An antibody Fv against a Clostridium tertium type II secretion system F family protein

The starting design is an antibody Fv that sits across a mostly helical face of its target, a type II secretion system F family protein from Clostridium tertium (possibly one domain of it). The structures and binding effects described here, however plausible, are predictions and have not been measured.

Target: MKKIKLIFNKSDFNSLSLLSGNMAMLHKEGISLLIMMDLLTELPLRKTYKESIRNIKNFIAEGKSLNDSFNEFNDLYPEFFVGMVSMGEKSTMIKLAFSNLQLKMF

Starting design: VH: EVKLDETGGGLVQPGRPMKLSCVASGFTLSEYYVNWVRQSPEKGLEWVAQILIATYSYETYYSDSVKGRFTISRDDSKSSVYLQMNNLRVEDMGIYYCTGHTYDLEYWGQGTSVTVSS VL: DVVMTQTPLSLPVSLGDQASISCRSSQSLLTRKSNNFVRWYLQKPGQSPKVLIYKTSERASGVPDRFSGSGSGTDFTLKISRVEAEDLGVYFCSQSYDMPLTFGGGTKLEIK

The two are predicted to dock like this:
């Protein structure tokens, strides 16, 4: 049974905000999924988030679903983030949702 | 019975094109990522190209050695995958295998031989 | 690119022997959540490769339990507890940790 992280700190939200914003932009530009994952690792993310993106890329390349791949890191990615990413939600919308969640939690 | 059947190989002169086909039976190809892998005595097994599934808009990836010359494509309604090979070189020679995988399953075809000789 | 180096190149055995084949990667294939990026294949003479082990240690359907895969990081091993005549051929490892997918150079399992 995987541990679920219930509290996200400011460093987590900074990394999630960068990820969601850049995923939306790259998706709009039509960048392929695996190339997008490579580009995301170049962002100034917290180390654990950088490593998780590489792992997620590897899982997707192995044939794992996008949803299941992000859920391997449910201590880094809240359920609403994974849900929005899985449905093809824009990263801008995810960023707005994170900002609202951050305000509620703090 | 699960099968992947490659066809279309043969003798071709350098610089000429060739198209390989791979037909799946006994399973639902549309759920599988498909790769082409080639084998030669000099280089062993070598990944060539990959095509994903409809969920990921059939995105394609190529080894640097074939990028710009080869095109992988699929037609899920015909349970088929193709490799269009343009401007063939001697180093492209080998046995070409069609492989299909999910996270949990992997199948290989029998291979089709490609000989590039002047 | 990740280089997969197999040893030995040739492994002569008697039937019934235990066999061990090593595959070493040029970089660690271990992630925070997984080391499941190695596959092992057997190619019998005149045939295509067939997967024996995926996810480093999981046997493919129909593969006898005398085959086992193990390893982590850079060092991976395929073991055959009791070699049978149908096990003869060339064994390959591969990694899917990073693109491009890469294969080991092969290990020929043959009778002494």
């Amino acid at each position: 049974m995987k541990k679920i992280k219930l509290i996200f700190n400011k460093s987590d939200f900074n990394s999630l905000s960068l990820l969601s914003g850049n995923m939306a932009m790259l998706h709009k530009e039509g960048i392929s999924l695996l190339i997008m994952m490579d580009l995301l690792t170049e962002l100034p993310l917290r180390k654990t988030y950088k490593e998780s993106i590489r792992n997620i890329k590897n899982f997707i390349a192995e044939g794992k679903s996008l949803n299941d791949s992000f859920n391997e890191f449910n201590d880094l990615y809240p359920e609403f983030f994974v849900g929005m990413v899985s449905m093809g939600e824009k990263s801008t919308m995810i960023k707005l949702a994170f900002s609202n969640l951050q305000l509620k939690m703090f | 019975e699960v099968k992947l059947d490659e066809t279309g190989g043969g003798l071709v002169q350098p610089g000429r094109p060739m198209k390989l086909s791979c037909v799946a039976s006994g399973f639902t190809l549309s759920e599988y990522y498909v790769n082409w892998v080639r084998q030669s005595p000099e280089k062993g097994l070598e990944w060539v190209a990959q095509i994903l599934i409809a969920t990921y808009s059939y995105e394609t990836y190529y080894s640097d050695s074939v990028k710009g010359r080869f095109t992988i494509s699929r037609d899920d309604s015909k349970s088929s995958v193709y490799l269009q090979m343009n401007n063939l070189r001697v180093e492209d020679m080998g046995i070409y295998y069609c492989t299909g995988h999910t996270y949990d399953l992997e199948y290989w075809g029998q291979g089709t031989s490609v000989t590039v000789s002047s | 690119d990740v280089v997969m180096t197999q040893t030995p190149l040739s492994l002569p055995v008697s039937l019934g022997d235990q066999a061990s084949i090593s595959c070493r990667s040029s970089q660690s294939l271990l992630t925070r959540k997984s080391n499941n990026f190695v596959r092992w294949y057997l190619q019998k003479p005149g045939q295509s490769p067939k997967v024996l082990i995926y996810k480093t240690s999981e046997r493919a359907s129909g593969v006898p339990d005398r085959f086992s895969g193990s390893g982590s990081g850079t060092d991976f091993t395929l073991k055959i507890s009791r070699v049978e005549a149908e096990d003869l051929g060339v064994y390959f490892c591969s990694q899917s940790y990073d693109m491009p997918l890469t294969f080991g150079g092969g290990t020929k399992l043959e009778i002494k």

Binder residues carry H: (heavy chain) or L: (light chain), and target residues have no prefix. Numbering is sequential along each chain.

Heavy-chain tyrosines lie against Ser32 to Leu34 and much of Phe59 to Leu66, while the light chain forms salt bridges to Lys57, Glu62 and Asp75. Each candidate is built on and compared with the incumbent, the best design so far.

1. Q: What does H:Tyr33Asp + L:Tyr97His do? H:Tyr33 hydrogen-bonds to the Ile60 backbone and rests on Ala61 and Gly63, while L:Tyr97 grazes Asn58. A: The candidate is predicted to bind far worse, with no reliable pose. Putting a charge where a ring lay against the target may be costly.

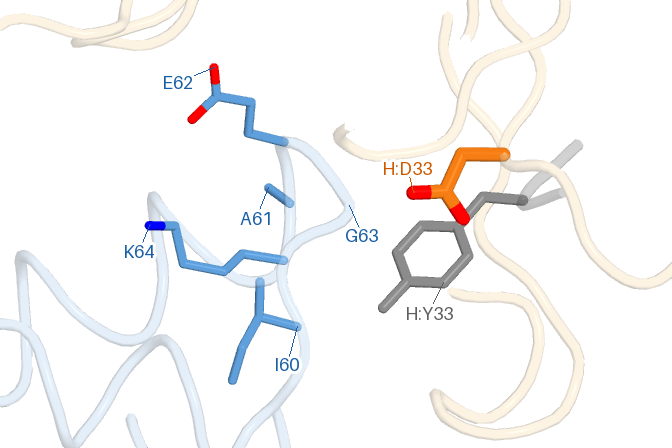
H:Tyr33Asp beside Ile60 to Lys64, with the old side chain gray, the new one orange and target residues blue. Each close-up shows one of several predicted models, with close polar atoms joined by dashes; the text counts only contacts that most of the models share.

2. Q: How does H:Tyr33Phe + L:Ser96Met fare, where the old side chains hydrogen-bond to Ile60 and Glu62 respectively? A: It is predicted to bind far worse. Its placement is uncertain, but losing either hydroxyl, or adding methionine's bulk, could be responsible.

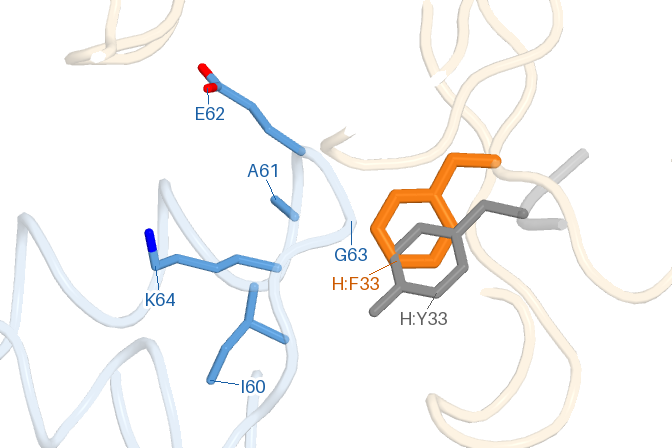
H:Tyr33Phe beside Ile60 to Lys64.

3. Q: L:Arg32 forms the salt bridge to Asp75, and L:Ser96 bonds to Glu62. What follows from L:Arg32Asn + L:Ser96Gly? A: Predicted binding is about the same, so the incumbent stays. L:Asn32 hydrogen-bonds to Asn55, L:Gly96 hardly reaches Glu62, and some heavy-chain packing is lost. The new bond may offset the losses, or the old contacts may contribute little.

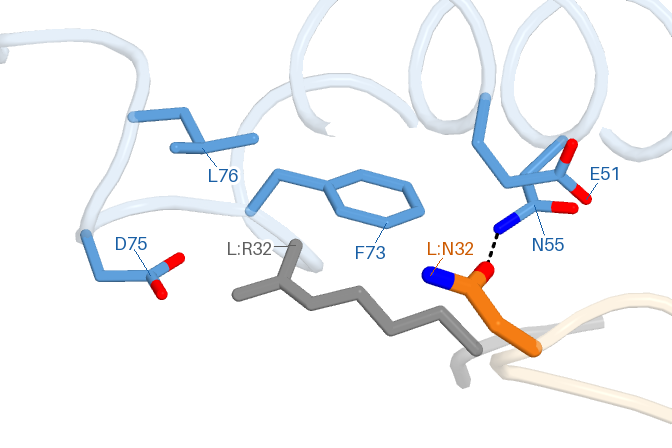
L:Arg32Asn near Asn55, Phe73 and Asp75.

4. Q: What about H:His101Pro + L:Phe37His? H:His101 skims Ala61 to Gly63, and L:Phe37 lies against Asn58 and Glu62. A: This pair is predicted to bind far worse and has no dependable pose. Proline may distort CDR-H3, and histidine offers a more polar packing surface.

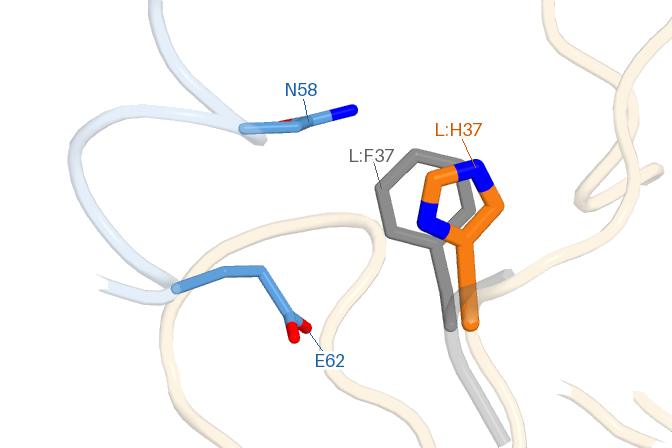
L:Phe37His, laid onto the earlier design's pose, near Asn58 and Glu62.

5. Q: H:Tyr56 contacts Leu33 and Leu66 and hydrogen-bonds to the Leu66 backbone, while L:Tyr97 just reaches Asn58. What does H:Tyr56Ser + L:Tyr97Phe change? A: The candidate is predicted to bind worse. Its contacts are uncertain, though serine is probably too small to cover the leucines.

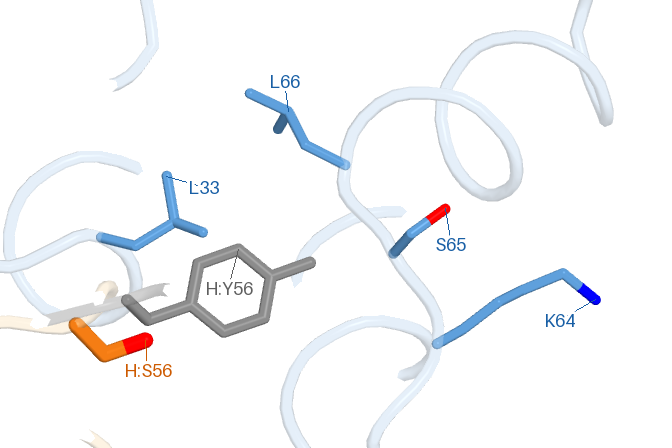
H:Tyr56Ser near Leu33 and Leu66.

6. Q: What happens with H:Tyr103Arg + L:Ser34Asn? Both old residues touch Phe59, and H:Tyr103 also meets Lys64 and Glu62, bonding to the latter backbone to backbone. A: It is predicted to bind far worse, without a trustworthy pose. Arginine may fit poorly between a hydrophobic ring and positively charged Lys64.

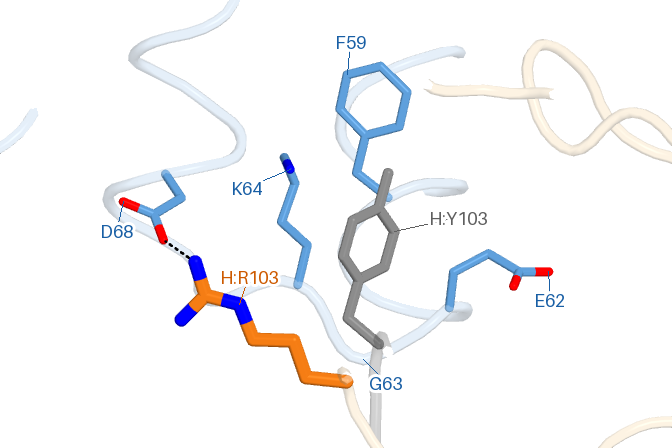
H:Tyr103Arg near Phe59, Glu62 and Lys64.

7. Q: H:Thr102 brushes Glu62 and Gly63, and L:Phe37 leans on Asn58 and Glu62. How does H:Thr102Val + L:Phe37Met compare? A: It is predicted to bind far worse, and no clear pose emerges. Together with candidate 4, this suggests a role for the L:Phe37 ring, though neither isolates it.

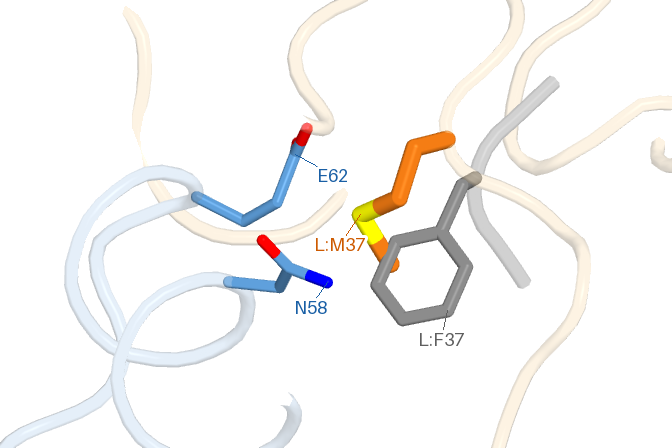
L:Phe37Met near Asn58 and Glu62.

8. Q: What comes of L:Arg32Glu + L:Arg39Tyr, replacing the arginines paired with Asp75 and Glu62? A: The candidate is predicted to bind worse. L:Glu32 puts a negative charge near Asp75, and L:Tyr39 offers Glu62 a hydrogen bond in place of a salt bridge. The Lys57 salt bridge and Leu66 backbone bond also disappear. Poorer charge matching is a likely cause.

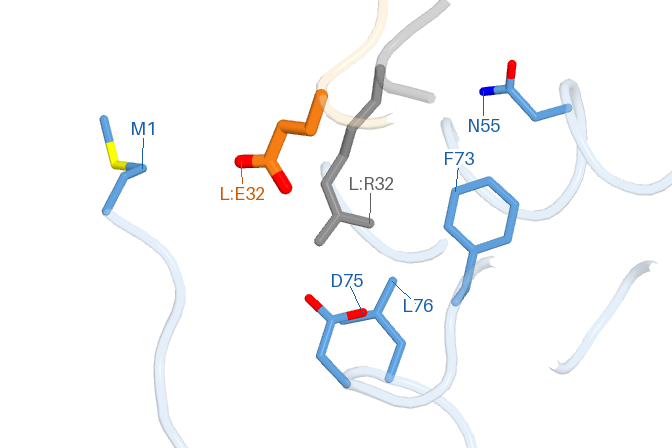
L:Arg32Glu near Asn55, Phe73 and Asp75.

9. Q: How does H:Tyr33Asn + L:Arg32Leu do, given the tyrosine's hold on Ile60, Ala61 and Gly63 and the arginine's on Asp75? A: It is predicted to bind worse. H:Asn33 hydrogen-bonds to the Ile60 and Ala61 backbones, L:Leu32 meets Thr48, and L:Lys33 takes over Asp75. The new bonds may not repay the lost ring packing and H:Glu59's lost grip on Leu33.

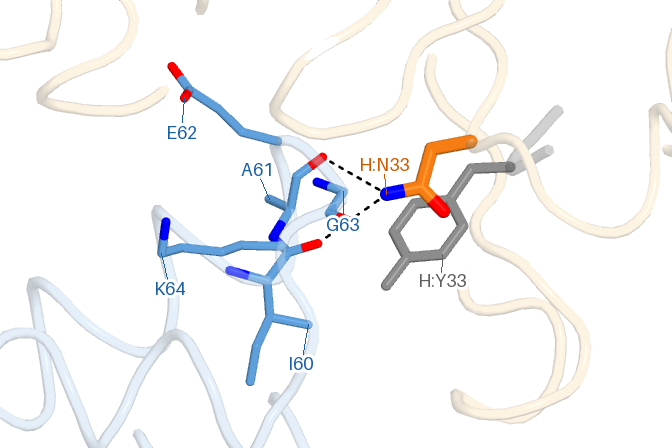
H:Tyr33Asn beside Ile60 to Lys64.

10. Q: H:Tyr33 bonds to the Ile60 backbone, and L:Thr31 touches and hydrogen-bonds to Asn55. What does H:Tyr33Arg + L:Thr31Arg give? A: This candidate is predicted to bind far worse and cannot be placed reliably. Long, charged side chains may be hard to accommodate at these close contacts.

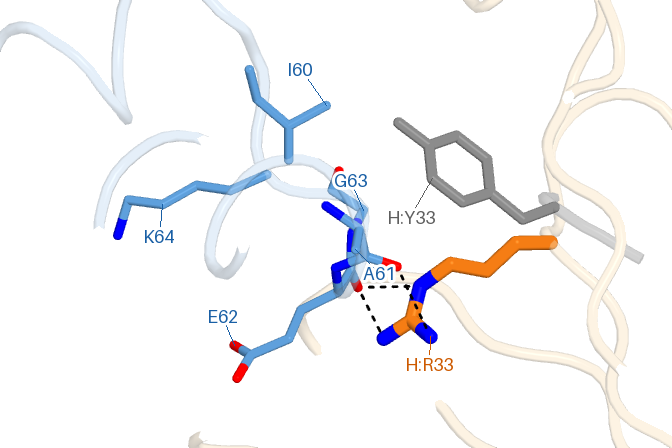
H:Tyr33Arg beside Ile60 to Lys64.

11. Q: What is the effect of H:Tyr33Lys + H:Tyr56Met, where the tyrosines bond to the backbone at Ile60 and Leu66? A: The pair is predicted to bind far worse. The pose is unresolved, but flexible chains probably substitute poorly for a rigid ring bearing a hydroxyl.

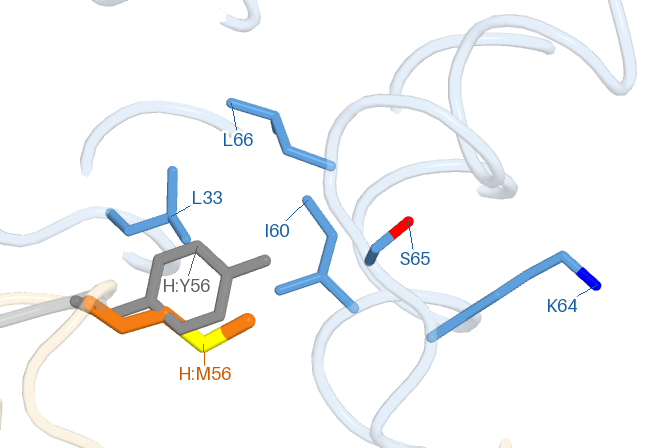
H:Tyr56Met, laid onto the earlier design's pose, near Leu33, Ile60 and Leu66.

12. Q: H:Tyr33 covers Ala61 and Gly63, and H:Tyr103 lies along Phe59, Glu62 and Lys64. How does H:Tyr33Val + H:Tyr103Phe fare? A: It is predicted to bind far worse, leaving no firm pose. Valine is the more drastic replacement and the likelier cause, though the H:Tyr103 hydroxyl may matter too.

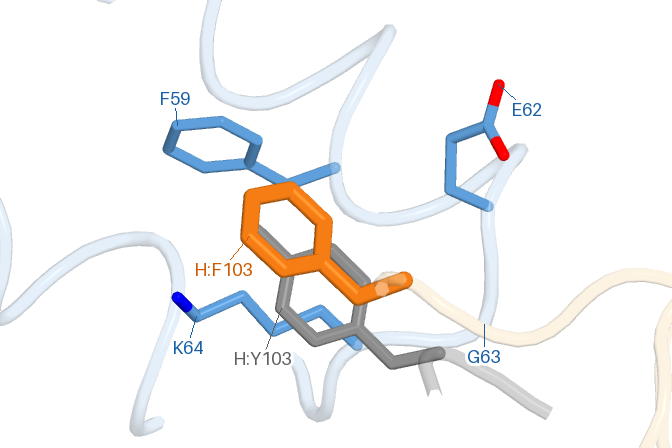
H:Tyr103Phe near Phe59, Glu62 and Lys64.

13. Q: What about H:Tyr33Leu + H:Thr102Asp, where the tyrosine bonds to Ile60 and the threonine lightly touches Glu62 and Gly63? A: The candidate is predicted to bind far worse, with uncertain placement. Leucine's side chain cannot hydrogen-bond, and aspartate may repel Glu62.

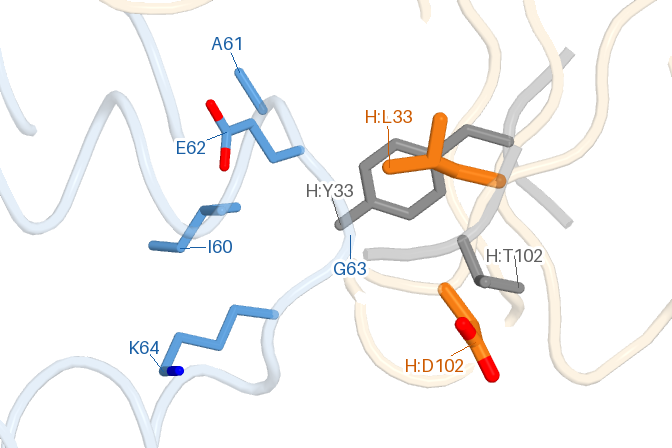
H:Tyr33Leu + H:Thr102Asp beside Ile60 to Lys64.

14. Q: H:Leu52 makes no lasting target contact, and L:Thr31 bonds to Asn55. What does H:Leu52Phe + L:Thr31Val do? A: It is predicted to bind better and becomes the incumbent. H:Phe52 reaches Leu34 and Ala61, while L:Val31 nestles against Asn55, Phe59 and Phe73. The pose shifts, and H:Tyr56 trades Leu33 and its Leu66 bond for packing against Leu34 and Ile60. Broader hydrophobic contact probably explains the gain, which could come from either replacement or both.

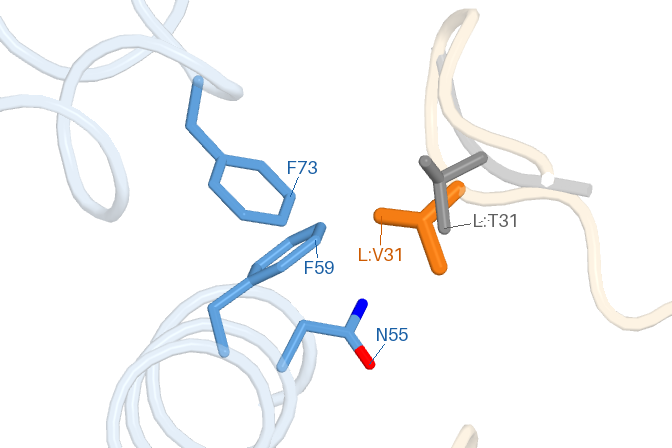
L:Thr31Val near Asn55, Phe59 and Phe73, with the old binder laid onto the new pose.

15. Q: On this incumbent, H:Gln50 grazes Ala61 and H:Ser57 grazes Ser32. What follows from H:Gln50Phe + H:Ser57Asn? A: Predicted binding is essentially unchanged, and neither replacement is kept. H:Phe50 rests on Ala61 and H:Phe52 gains Ile60, while H:Asn57 stays marginal. The contacts do not explain why the extra packing brings no gain.

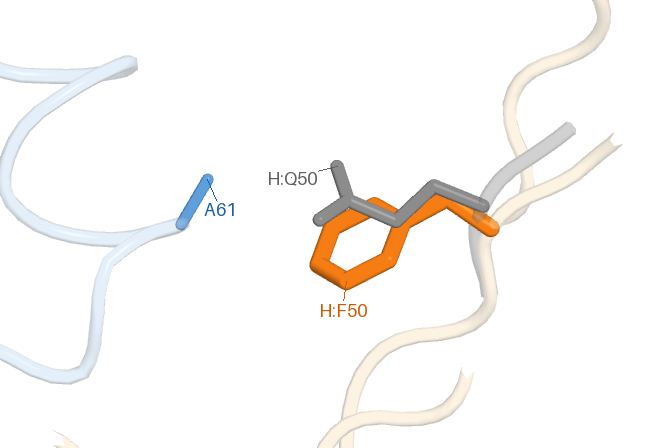
H:Gln50Phe beside Ala61.

16. Q: H:Glu59 now lies against Leu34 and Ile35, close to the like charge of Asp38, and L:Met99 skims Asn58. How does H:Glu59Tyr + L:Met99Arg compare? A: It is predicted to bind better, and both replacements are kept. H:Tyr59 retains the packing and also touches and hydrogen-bonds to Asp38. Nearby, H:Gln50 bonds to the Ala61 backbone and H:Phe52 reaches Ile60. Turning repulsion into a hydrogen bond probably helps, although L:Arg99, which only brushes Asn58 and Ala61, may contribute.

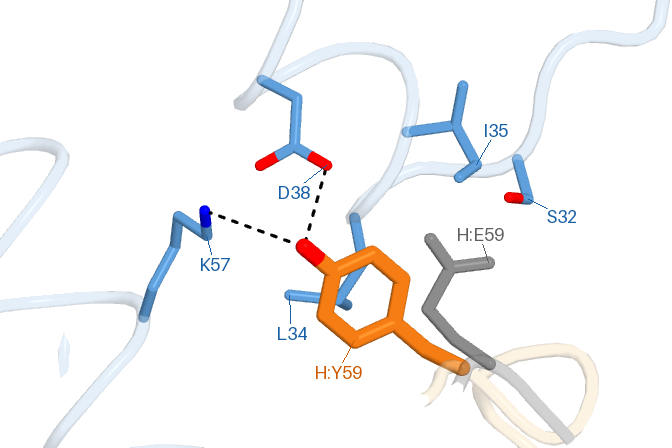
H:Glu59Tyr near Leu34, Ile35 and Asp38.

The best design overall is candidate 16, carrying H:Leu52Phe + H:Glu59Tyr + L:Thr31Val + L:Met99Arg. It is predicted to bind far better than the start, with moderate confidence in the modelled interface.

Final design: VH: EVKLDETGGGLVQPGRPMKLSCVASGFTLSEYYVNWVRQSPEKGLEWVAQIFIATYSYYTYYSDSVKGRFTISRDDSKSSVYLQMNNLRVEDMGIYYCTGHTYDLEYWGQGTSVTVSS VL: DVVMTQTPLSLPVSLGDQASISCRSSQSLLVRKSNNFVRWYLQKPGQSPKVLIYKTSERASGVPDRFSGSGSGTDFTLKISRVEAEDLGVYFCSQSYDRPLTFGGGTKLEIK

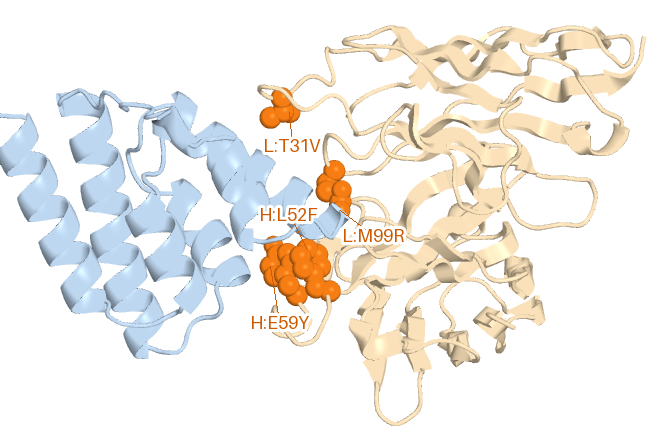
The final complex, with the target pale blue, the binder pale orange and side chains that differ from the start as orange spheres.

The predictions favor hydrophobic cover on two target patches: aromatic H:Phe52, H:Tyr56 and H:Tyr59 over Leu34, Ile35 and Ile60, and L:Val31 with L:Phe37 on the Phe59 and Phe73 patch. Along Ile60 to Lys64 they favor keeping H:Tyr33, H:His101 and H:Tyr103. Every candidate replacing H:Tyr33 is predicted to bind worse, though replacements always come in pairs, so each position's role is inferred.

They also favor positive or hydrogen-bonding partners for the target's acids: L:Arg39 and L:Ser96 at Glu62, H:Tyr59 at Asp38, and L:Arg32 at Asp75, with some latitude at L:Arg32 and L:Ser96. L:Tyr97 and L:Asp98 complement Arg54. The changes to avoid, on these predictions, are removing the central aromatic rings, putting charges in their place, and setting acidic side chains beside the target's own.